# Reshaping a minibinder against a peroxiredoxin

A methionine on one helix of a peroxiredoxin from Nitrospirota offers its flexible, oily side chain to a 68-residue minibinder. Small alanines sit nearby, with charged residues around the edges of the site. Every structure and outcome here is a computed prediction, untested by experiment.

Target sequence: MSTTSKFVIFAHNATYDKLHQVATLGMTAAAMGKDVIIVLLFWTIKKLAEGKIDQIDFPPEYAESAEEVTRLLKEKKVPKISEMFQDAKHVGKLRLIACSAGLEYMGVDAGAVERSVDEVLGLPAILSLTTDAETKLFI

Starting binder: SNEISEATKRAAFDRMVREARKSGDADATLSRLSAELVLKVEAELGYIGPNHIRQIFGVLRAAQEALQ

Folding the sequences together gives this model.
């Protein structure tokens, strides 16, 4: 019976730089003993459904750096986003939750998303689950 | 450096298994010792990144399996 603190990340923006922060903060919080909940919203659902969660892309304002940063990430063997999530899930400290409204709006393969996340929940359930979290981040 | 020393990983594994077996709450014990290992690694190396956290999860997972 655990009273472990919840660490919640609402992950909306799906460019690699944002997802890298989601994954890094999430896996570090999990290693620090928090129960991590990552809620995928809108753009992150779309990227996951398209099988592109590990794609290294950047917003337009950083386009000039994209090739160099991609090369450096590979040279330094930085783990893939999916690997960082999976590691934290394997030790039982991280859950991925997709918002069902996002599935409705994206018109993508809902089956693929459902196989890739731990739960699909509507916003009322998500809010109930996350209201008492010690930490809530929107990225 | 991307690598946590084998001595540090072995010591952490041994301590996790030993203390969790004596504890009334193995999961809470492992969570606390995992957090201590994160801080120890950061102190030893001067930073901590995703590759180090992956290795810490490897130690934690091995301890969880040993306790089954």
């Amino acid at each position: 019976m655990s009273t472990t603190s919840k660490f919640v990340i609402f992950a909306h923006n799906a460019t690699y730089d944002k997802l890298h922060q989601v994954a890094t903060l999430g896996m570090t919080a999990a290693a620090m003993g928090k129960d991590v909940i990552i809620v995928l919203l809108f753009w992150t659902i779309k990227k996951l459904a398209e099988g592109k969660i590990d794609q290294i892309d950047f917003p337009p304002e950083y386009a000039e750096s994209a090739e160099e940063v991609t090369r450096l990430l590979k040279e330094k063997k930085v783990p893939k986003i999916s690997e960082m999530f999976q590691d934290a899930k394997h030790v039982g400290k991280l859950r991925l939750i997709a918002c069902s409204a996002g599935l409705e709006y994206m018109g993508v393969d809902a089956g693929a998303v459902e196989r890739s996340v731990d739960e699909v929940l509507g916003l009322p359930a998500i809010l109930s689950l996350t209201t008492d979290a010690e930490t809530k981040l929107f990225i | 450096s991307n690598e946590i020393s084998e001595a540090t990983k072995r010591a952490a594994f041994d301590r996790m298994v030993r203390e969790a077996r004596k504890s009334g709450d193995a999961d809470a014990t492992l969570s606390r010792l995992s957090a201590e290992l994160v801080l120890k690694v950061e102190a030893e190396l001067g930073y901590i990144g995703p590759n180090h956290i992956r290795q810490i999860f490897g130690v934690l997972r091995a301890a969880q399996e040993a306790l089954q």

The methionine is target M27. Binder helix 3 lies across it and reaches target P79, D87 and V91, while binder helix 2 rests against target A31 and M32. Each candidate is made from, and compared with, the parent sequence, meaning the best design so far. Swaps always refer to the binder.

## 1. Positions 57 and 64

The first candidate is F57->Y + Q64->M. In helix 3, F57 lies among target M27, A30, A31, D87, A88 and V91, while Q64 touches target V91 and hydrogen-bonds to its backbone.

The pair underperforms in silico and is dropped. Y57 hydrogen-bonds to the backbone of target M27, but M64 only grazes V91, and binder A35 loses a backbone hydrogen bond to target A31. Either swap could be responsible.

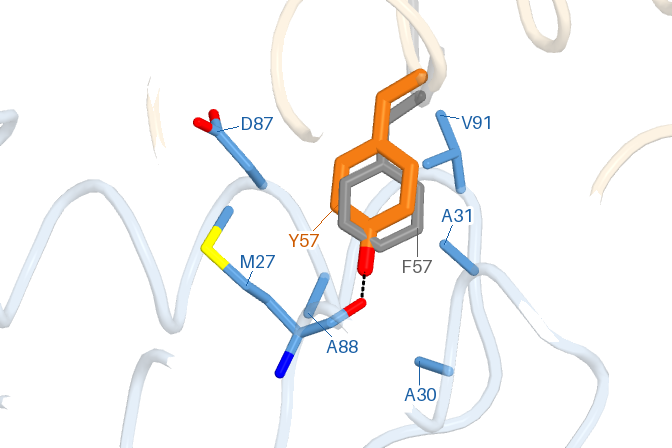
F57->Y among target M27, A30, A31, D87, A88 and V91, with the old side chain gray, the new one orange and the target blue. Dashes in these pictures mark polar contacts in a single prediction; the text counts only contacts that most of the models share.

## 2. Position 60

L60->R puts a positive charge in place of a helix 3 leucine that rests on target V91.

The predicted effect is negative, so the parent sequence stands. R60 still touches V91 but sits near target K93, and binder Q64 loses its hydrogen bond. Repulsion between the two positive side chains is a plausible cause.

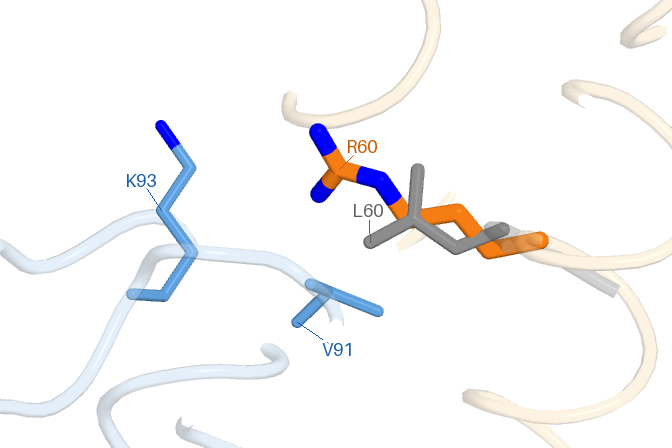
L60->R beside target V91 and K93.

## 3. Position 64

Q64->V shortens the glutamine that touches target V91 and hydrogen-bonds to its backbone.

This candidate is a poorer predicted binder and is set aside. V64 makes no lasting contact with the target, probably because valine is too short to reach it.

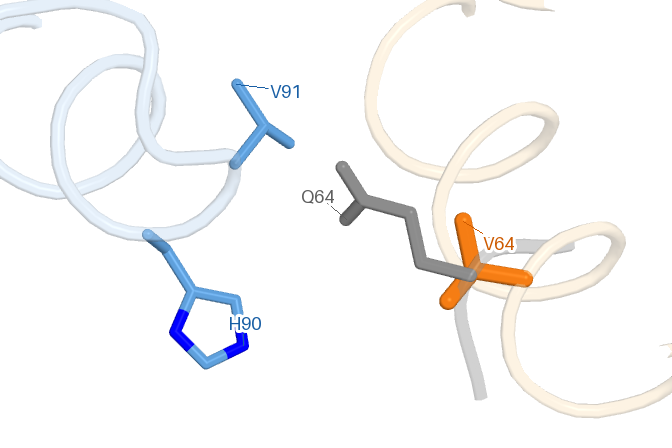
Q64->V with target H90 and V91.

## 4. Positions 31 and 60

Next comes S31->D + L60->R. S31, in helix 2, only brushes target A31, G33 and K93, while L60 rests on target V91.

The result is a predicted gain, and both swaps enter the parent sequence. D31 lies against target G33 and forms a salt bridge with K93. R60 now touches K93 as well as V91, with the like charges still close. Since L60->R alone was unfavorable, the aspartate probably makes the difference, pairing with the lysine and perhaps easing the repulsion.

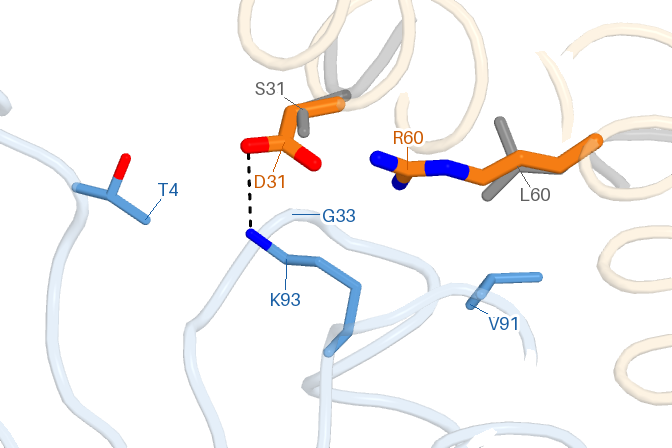
S31->D + L60->R with target T4, G33, V91 and K93.

## 5. Position 35

A35->I enlarges a helix 2 alanine that touches target M32 and shares a backbone-to-backbone hydrogen bond with target A31.

By the model, this candidate is far less likely to bind, and A35 stays. I35 still touches M32, but the backbone bond disappears, as do the contacts of binder S34 and V38 with target A31. The branched side chain seems to hold helix 2 away from the target.

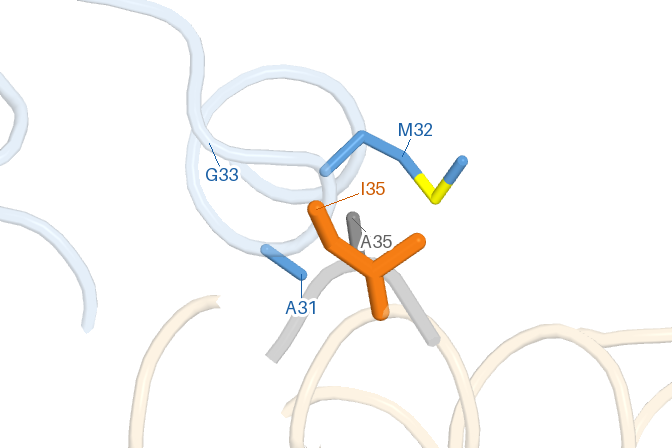
A35->I against target A31, M32 and G33.

## 6. Position 49

G49->N changes a loop glycine just before helix 3 that has no persistent contact with the target.

The candidate outperforms in silico and becomes the parent sequence. N49 does not engage the target either, though binder R61 now touches target H90. The contacts offer no clear explanation. Asparagine often caps the start of a helix, so it may steady helix 3.

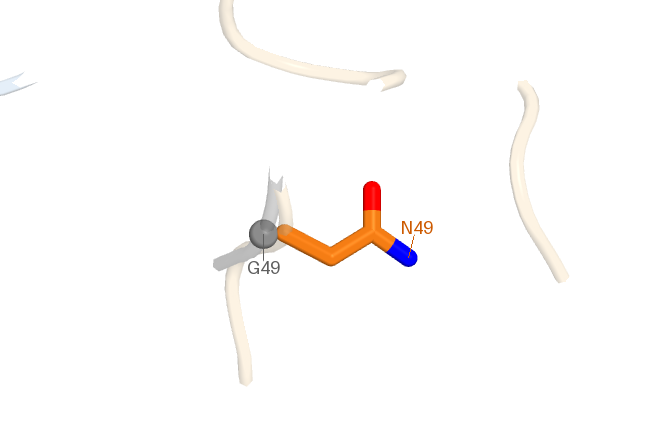
G49->N, with no target residue close enough to be drawn.

## 7. Positions 2 and 57

This candidate carries N2->Y + F57->W. N2, in a loop at the start of the binder, hydrogen-bonds to the backbone of target K76, and F57 occupies the patch between target M27 and V91.

A large predicted loss follows, and neither swap is kept. Y2 lets go of the target. W57 keeps the same neighbors as phenylalanine, but binder S34 and A35 lose their hydrogen bonds to target A31. The bigger ring may wedge the proteins apart, although its effect cannot be separated from that of Y2.

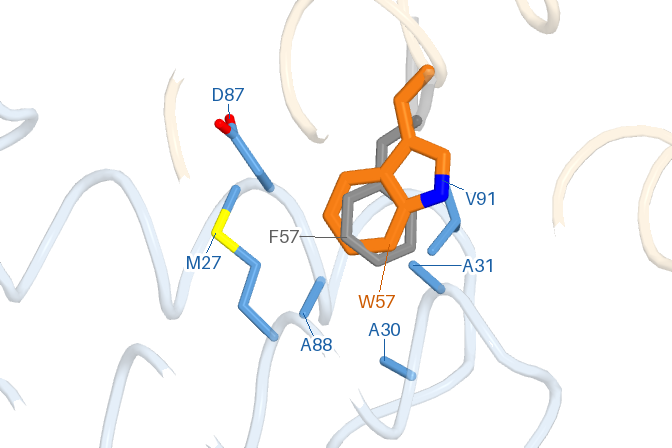
F57->W among target M27, A30, A31, D87, A88 and V91.

## 8. Position 54

R54->W replaces a helix 3 arginine that lies on target P79 and forms salt bridges with target E83 and D87.

The predicted effect is strongly negative, and the arginine remains. W54 touches target E83 and M84 but cannot pair with the acidic side chains. Ring contact appears to be a poor substitute for complementary charge here.

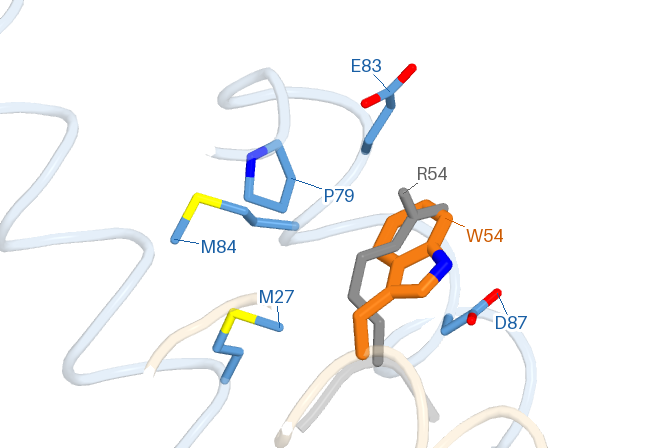
R54->W with target M27, P79, E83, M84 and D87.

## 9. Position 31

D31->S restores the original serine, removing the aspartate that touches target G33 and pairs with target K93.

The reversion is less likely to bind, by the model, so D31 is retained. Serine makes only glancing contact, and a new salt bridge from binder R61 to target D87 does not compensate. This isolated swap supports a role for the negative charge, at least while binder R60 is present.

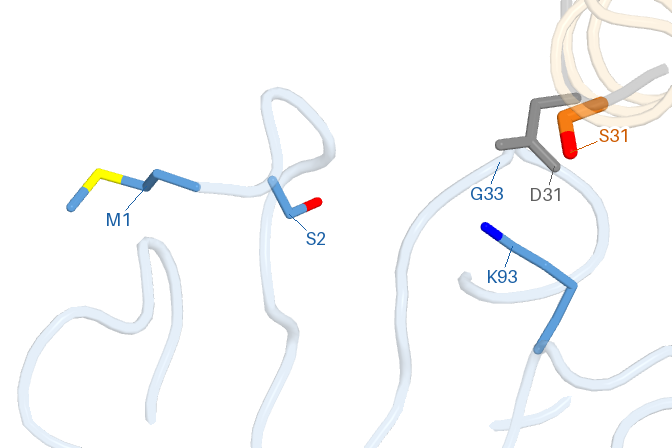
D31->S near target G33 and K93.

## 10. Position 53

I53->M puts a longer, unbranched side chain where a helix 3 isoleucine touches target M27 and A31.

The prediction is essentially unchanged, and the parent sequence keeps I53. M53 holds on to M27 and trades target A31 for T28. A nonpolar side chain of similar bulk apparently serves about equally well.

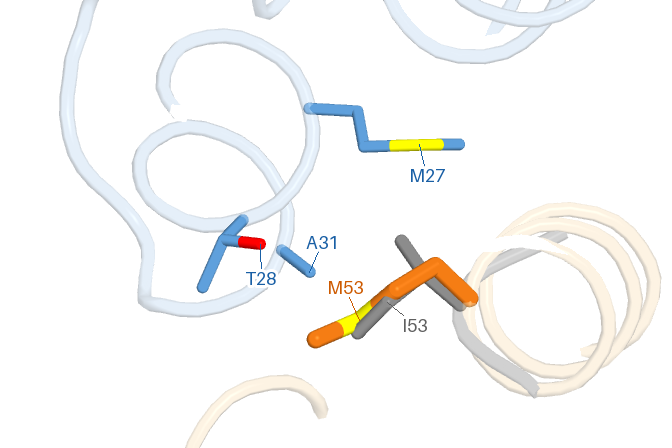
I53->M against target M27, T28 and A31.

## 11. Position 53

I53->V trims one carbon from the isoleucine lying on target M27 and A31.

The candidate underperforms badly in silico and is discarded. V53 reaches only M27, and binder F57 loses its own contact with that methionine. The shorter side chain may leave a gap that loosens the surrounding packing.

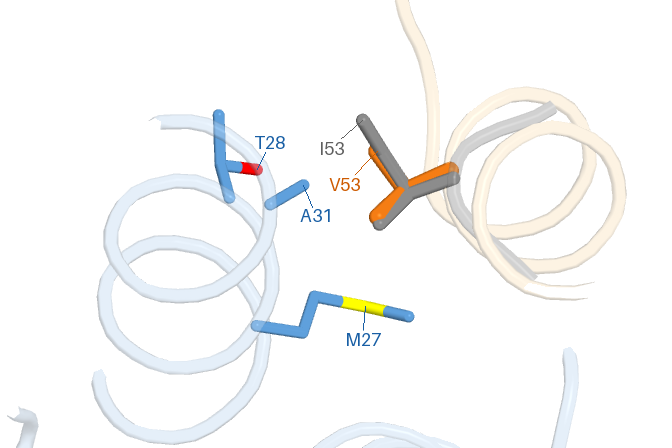
I53->V against target M27, T28 and A31.

## 12. Position 57

F57->H places a smaller, polar ring where phenylalanine meets target M27, A30, A31, D87, A88 and V91.

This makes a much poorer predicted binder, which is not carried forward. H57 keeps only a faint contact with V91. The mostly nonpolar patch probably offers histidine too little to repay the cost of shedding water.

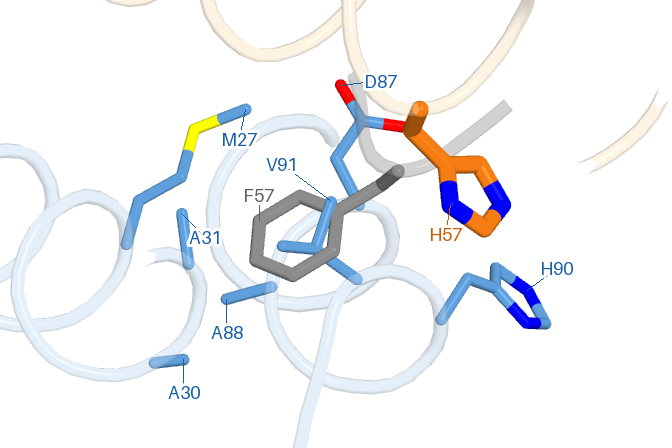
F57->H with target M27, A30, A31, D87, A88, H90 and V91.

## 13. Positions 31 and 64

D31->E + Q64->Y enlarges two side chains. D31 touches target G33 and pairs with target K93, while Q64 hydrogen-bonds to the backbone of target V91.

Together they bring a steep predicted loss, and both are rejected. E31 preserves the salt bridge, but Y64 finds no stable partner, and binder S34 and A35 lose their hydrogen bonds to target A31. Extra bulk at either position could be disturbing the fit.

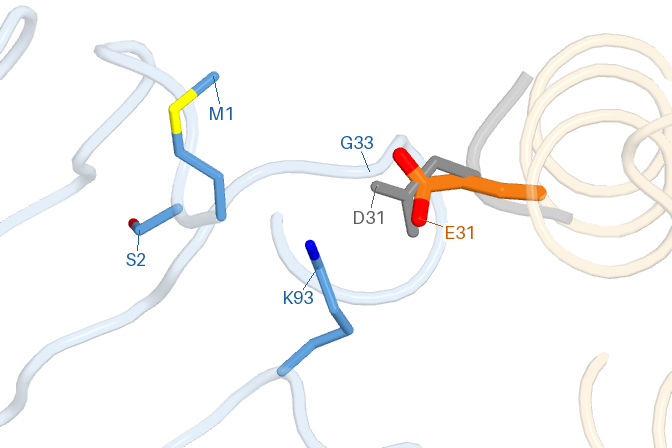
D31->E near target G33 and K93.

## 14. Position 57

F57->L exchanges the ring between target M27 and V91 for a smaller, branched hydrocarbon.

The model makes this candidate more likely to bind, and L57 joins the parent sequence. Leucine keeps target M27, A31, D87 and A88 while giving up A30 and V91. Helix 3 contacts shift too: binder P50 moves from target M27 and M84 to T24, binder I53 gains T28, and binder R54 gains M27. Leucine is compact like histidine but nonpolar, which may let the helix settle more comfortably.

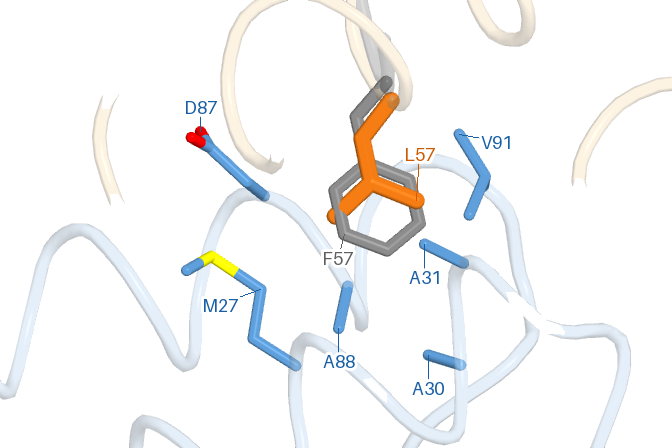
F57->L among target M27, A30, A31, D87, A88 and V91.

## 15. Position 35

A35->I is now tested alongside L57. The alanine still touches target M32 and hydrogen-bonds, backbone to backbone, with target A31.

The predicted effect is again strongly negative, so alanine stays. I35 keeps the M32 contact and loses the hydrogen bond, this time with no other contact lost. That shared feature suggests the backbones need to approach more closely than isoleucine allows.

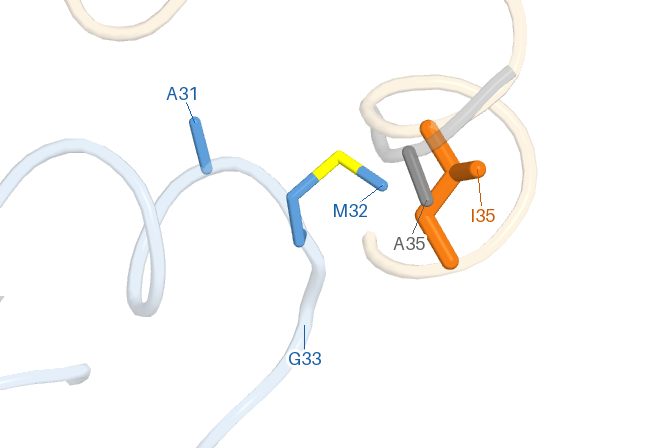
A35->I against target A31, M32 and G33.

## 16. Position 53

I53->N introduces a polar amide where isoleucine now rests on target M27 and T28.

The swap gives a predicted loss and is not adopted. N53 still touches M27 and hydrogen-bonds to T28, while binder P50 shifts from target T24 to M84. The new bond probably does not repay the lost nonpolar bulk, though it may explain why asparagine costs less than valine did in an earlier parent sequence.

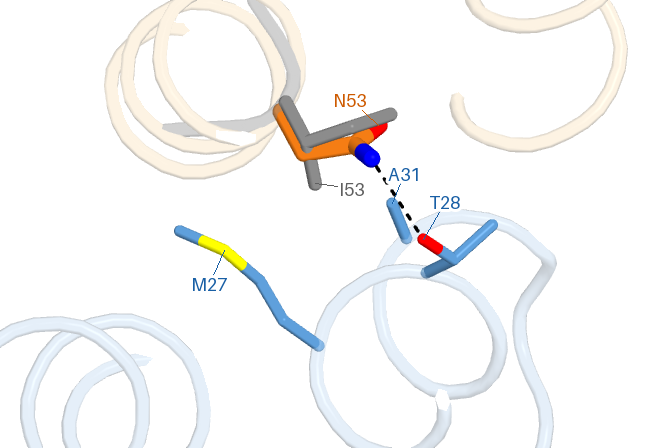
I53->N against target M27, T28 and A31.

## 17. Position 34

S34->Q lengthens a helix 2 serine that hydrogen-bonds to the backbone of target A31.

The candidate falls far short of the parent sequence in silico, and S34 is kept. Q34 hydrogen-bonds to the backbones of both target A30 and A31, yet binder A35 loses its own backbone bond. As at position 35, a larger side chain seems to spoil the close approach of helix 2.

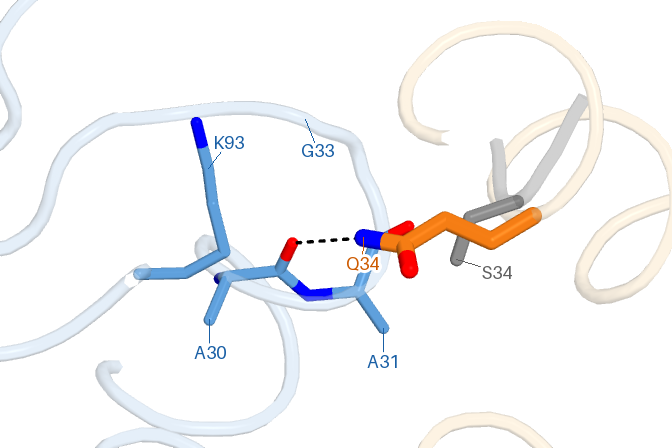
S34->Q with target A30, A31, G33 and K93.

## 18. Position 64

Q64->L replaces a glutamine that, in this parent sequence, touches target V91 without hydrogen-bonding to it.

The predicted effect is neutral, and Q64 remains. L64 touches V91 too. With no hydrogen bond to lose, a side chain that reaches this valine may be enough.

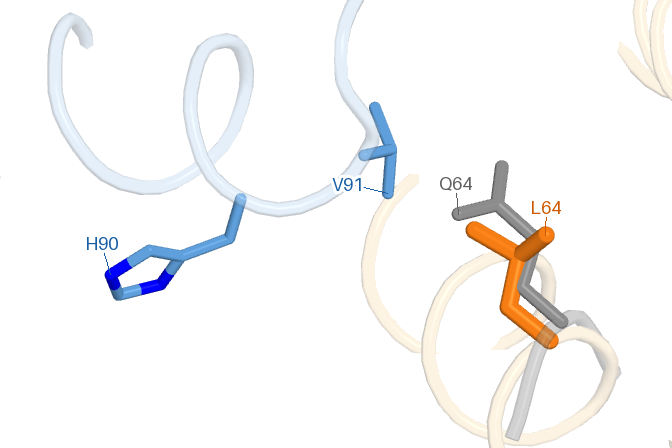
Q64->L with target H90 and V91.

## What this target wants from a binder

The best design is candidate 14, carrying S31->D + G49->N + F57->L + L60->R. It is a far better predicted binder than the starting design, and its interface is modelled with confidence.

Final binder: SNEISEATKRAAFDRMVREARKSGDADATLDRLSAELVLKVEAELGYINPNHIRQILGVRRAAQEALQ

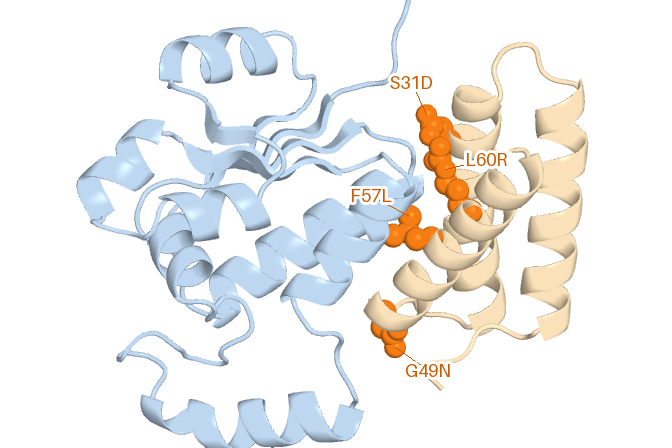
The final complex, with the target pale blue, the binder pale orange and side chains that differ from the start as orange spheres.

At the center, the predictions favor nonpolar side chains of moderate size against target M27: leucine at binder position 57, and isoleucine or methionine at 53. They disfavor polar replacements at both positions and the shorter valine at 53. Larger rings at 57 appeared only in unfavorable pairs, so their own effect is uncertain.

Along helix 2, the predictions favor small residues, binder S34 and A35, which hydrogen-bond to the backbone of target A31. Avoid bulk here, even when it offers a new hydrogen bond.

At the edges, they favor opposite charges, with binder R54 facing target E83 and D87, and binder D31 facing target K93. Avoid arginine at 60 without that aspartate. Binder position 64 does best with a side chain that reaches target V91, such as glutamine or leucine. Away from the contact surface, the predictions also prefer asparagine to glycine at binder position 49, possibly because it supports the binder's own fold.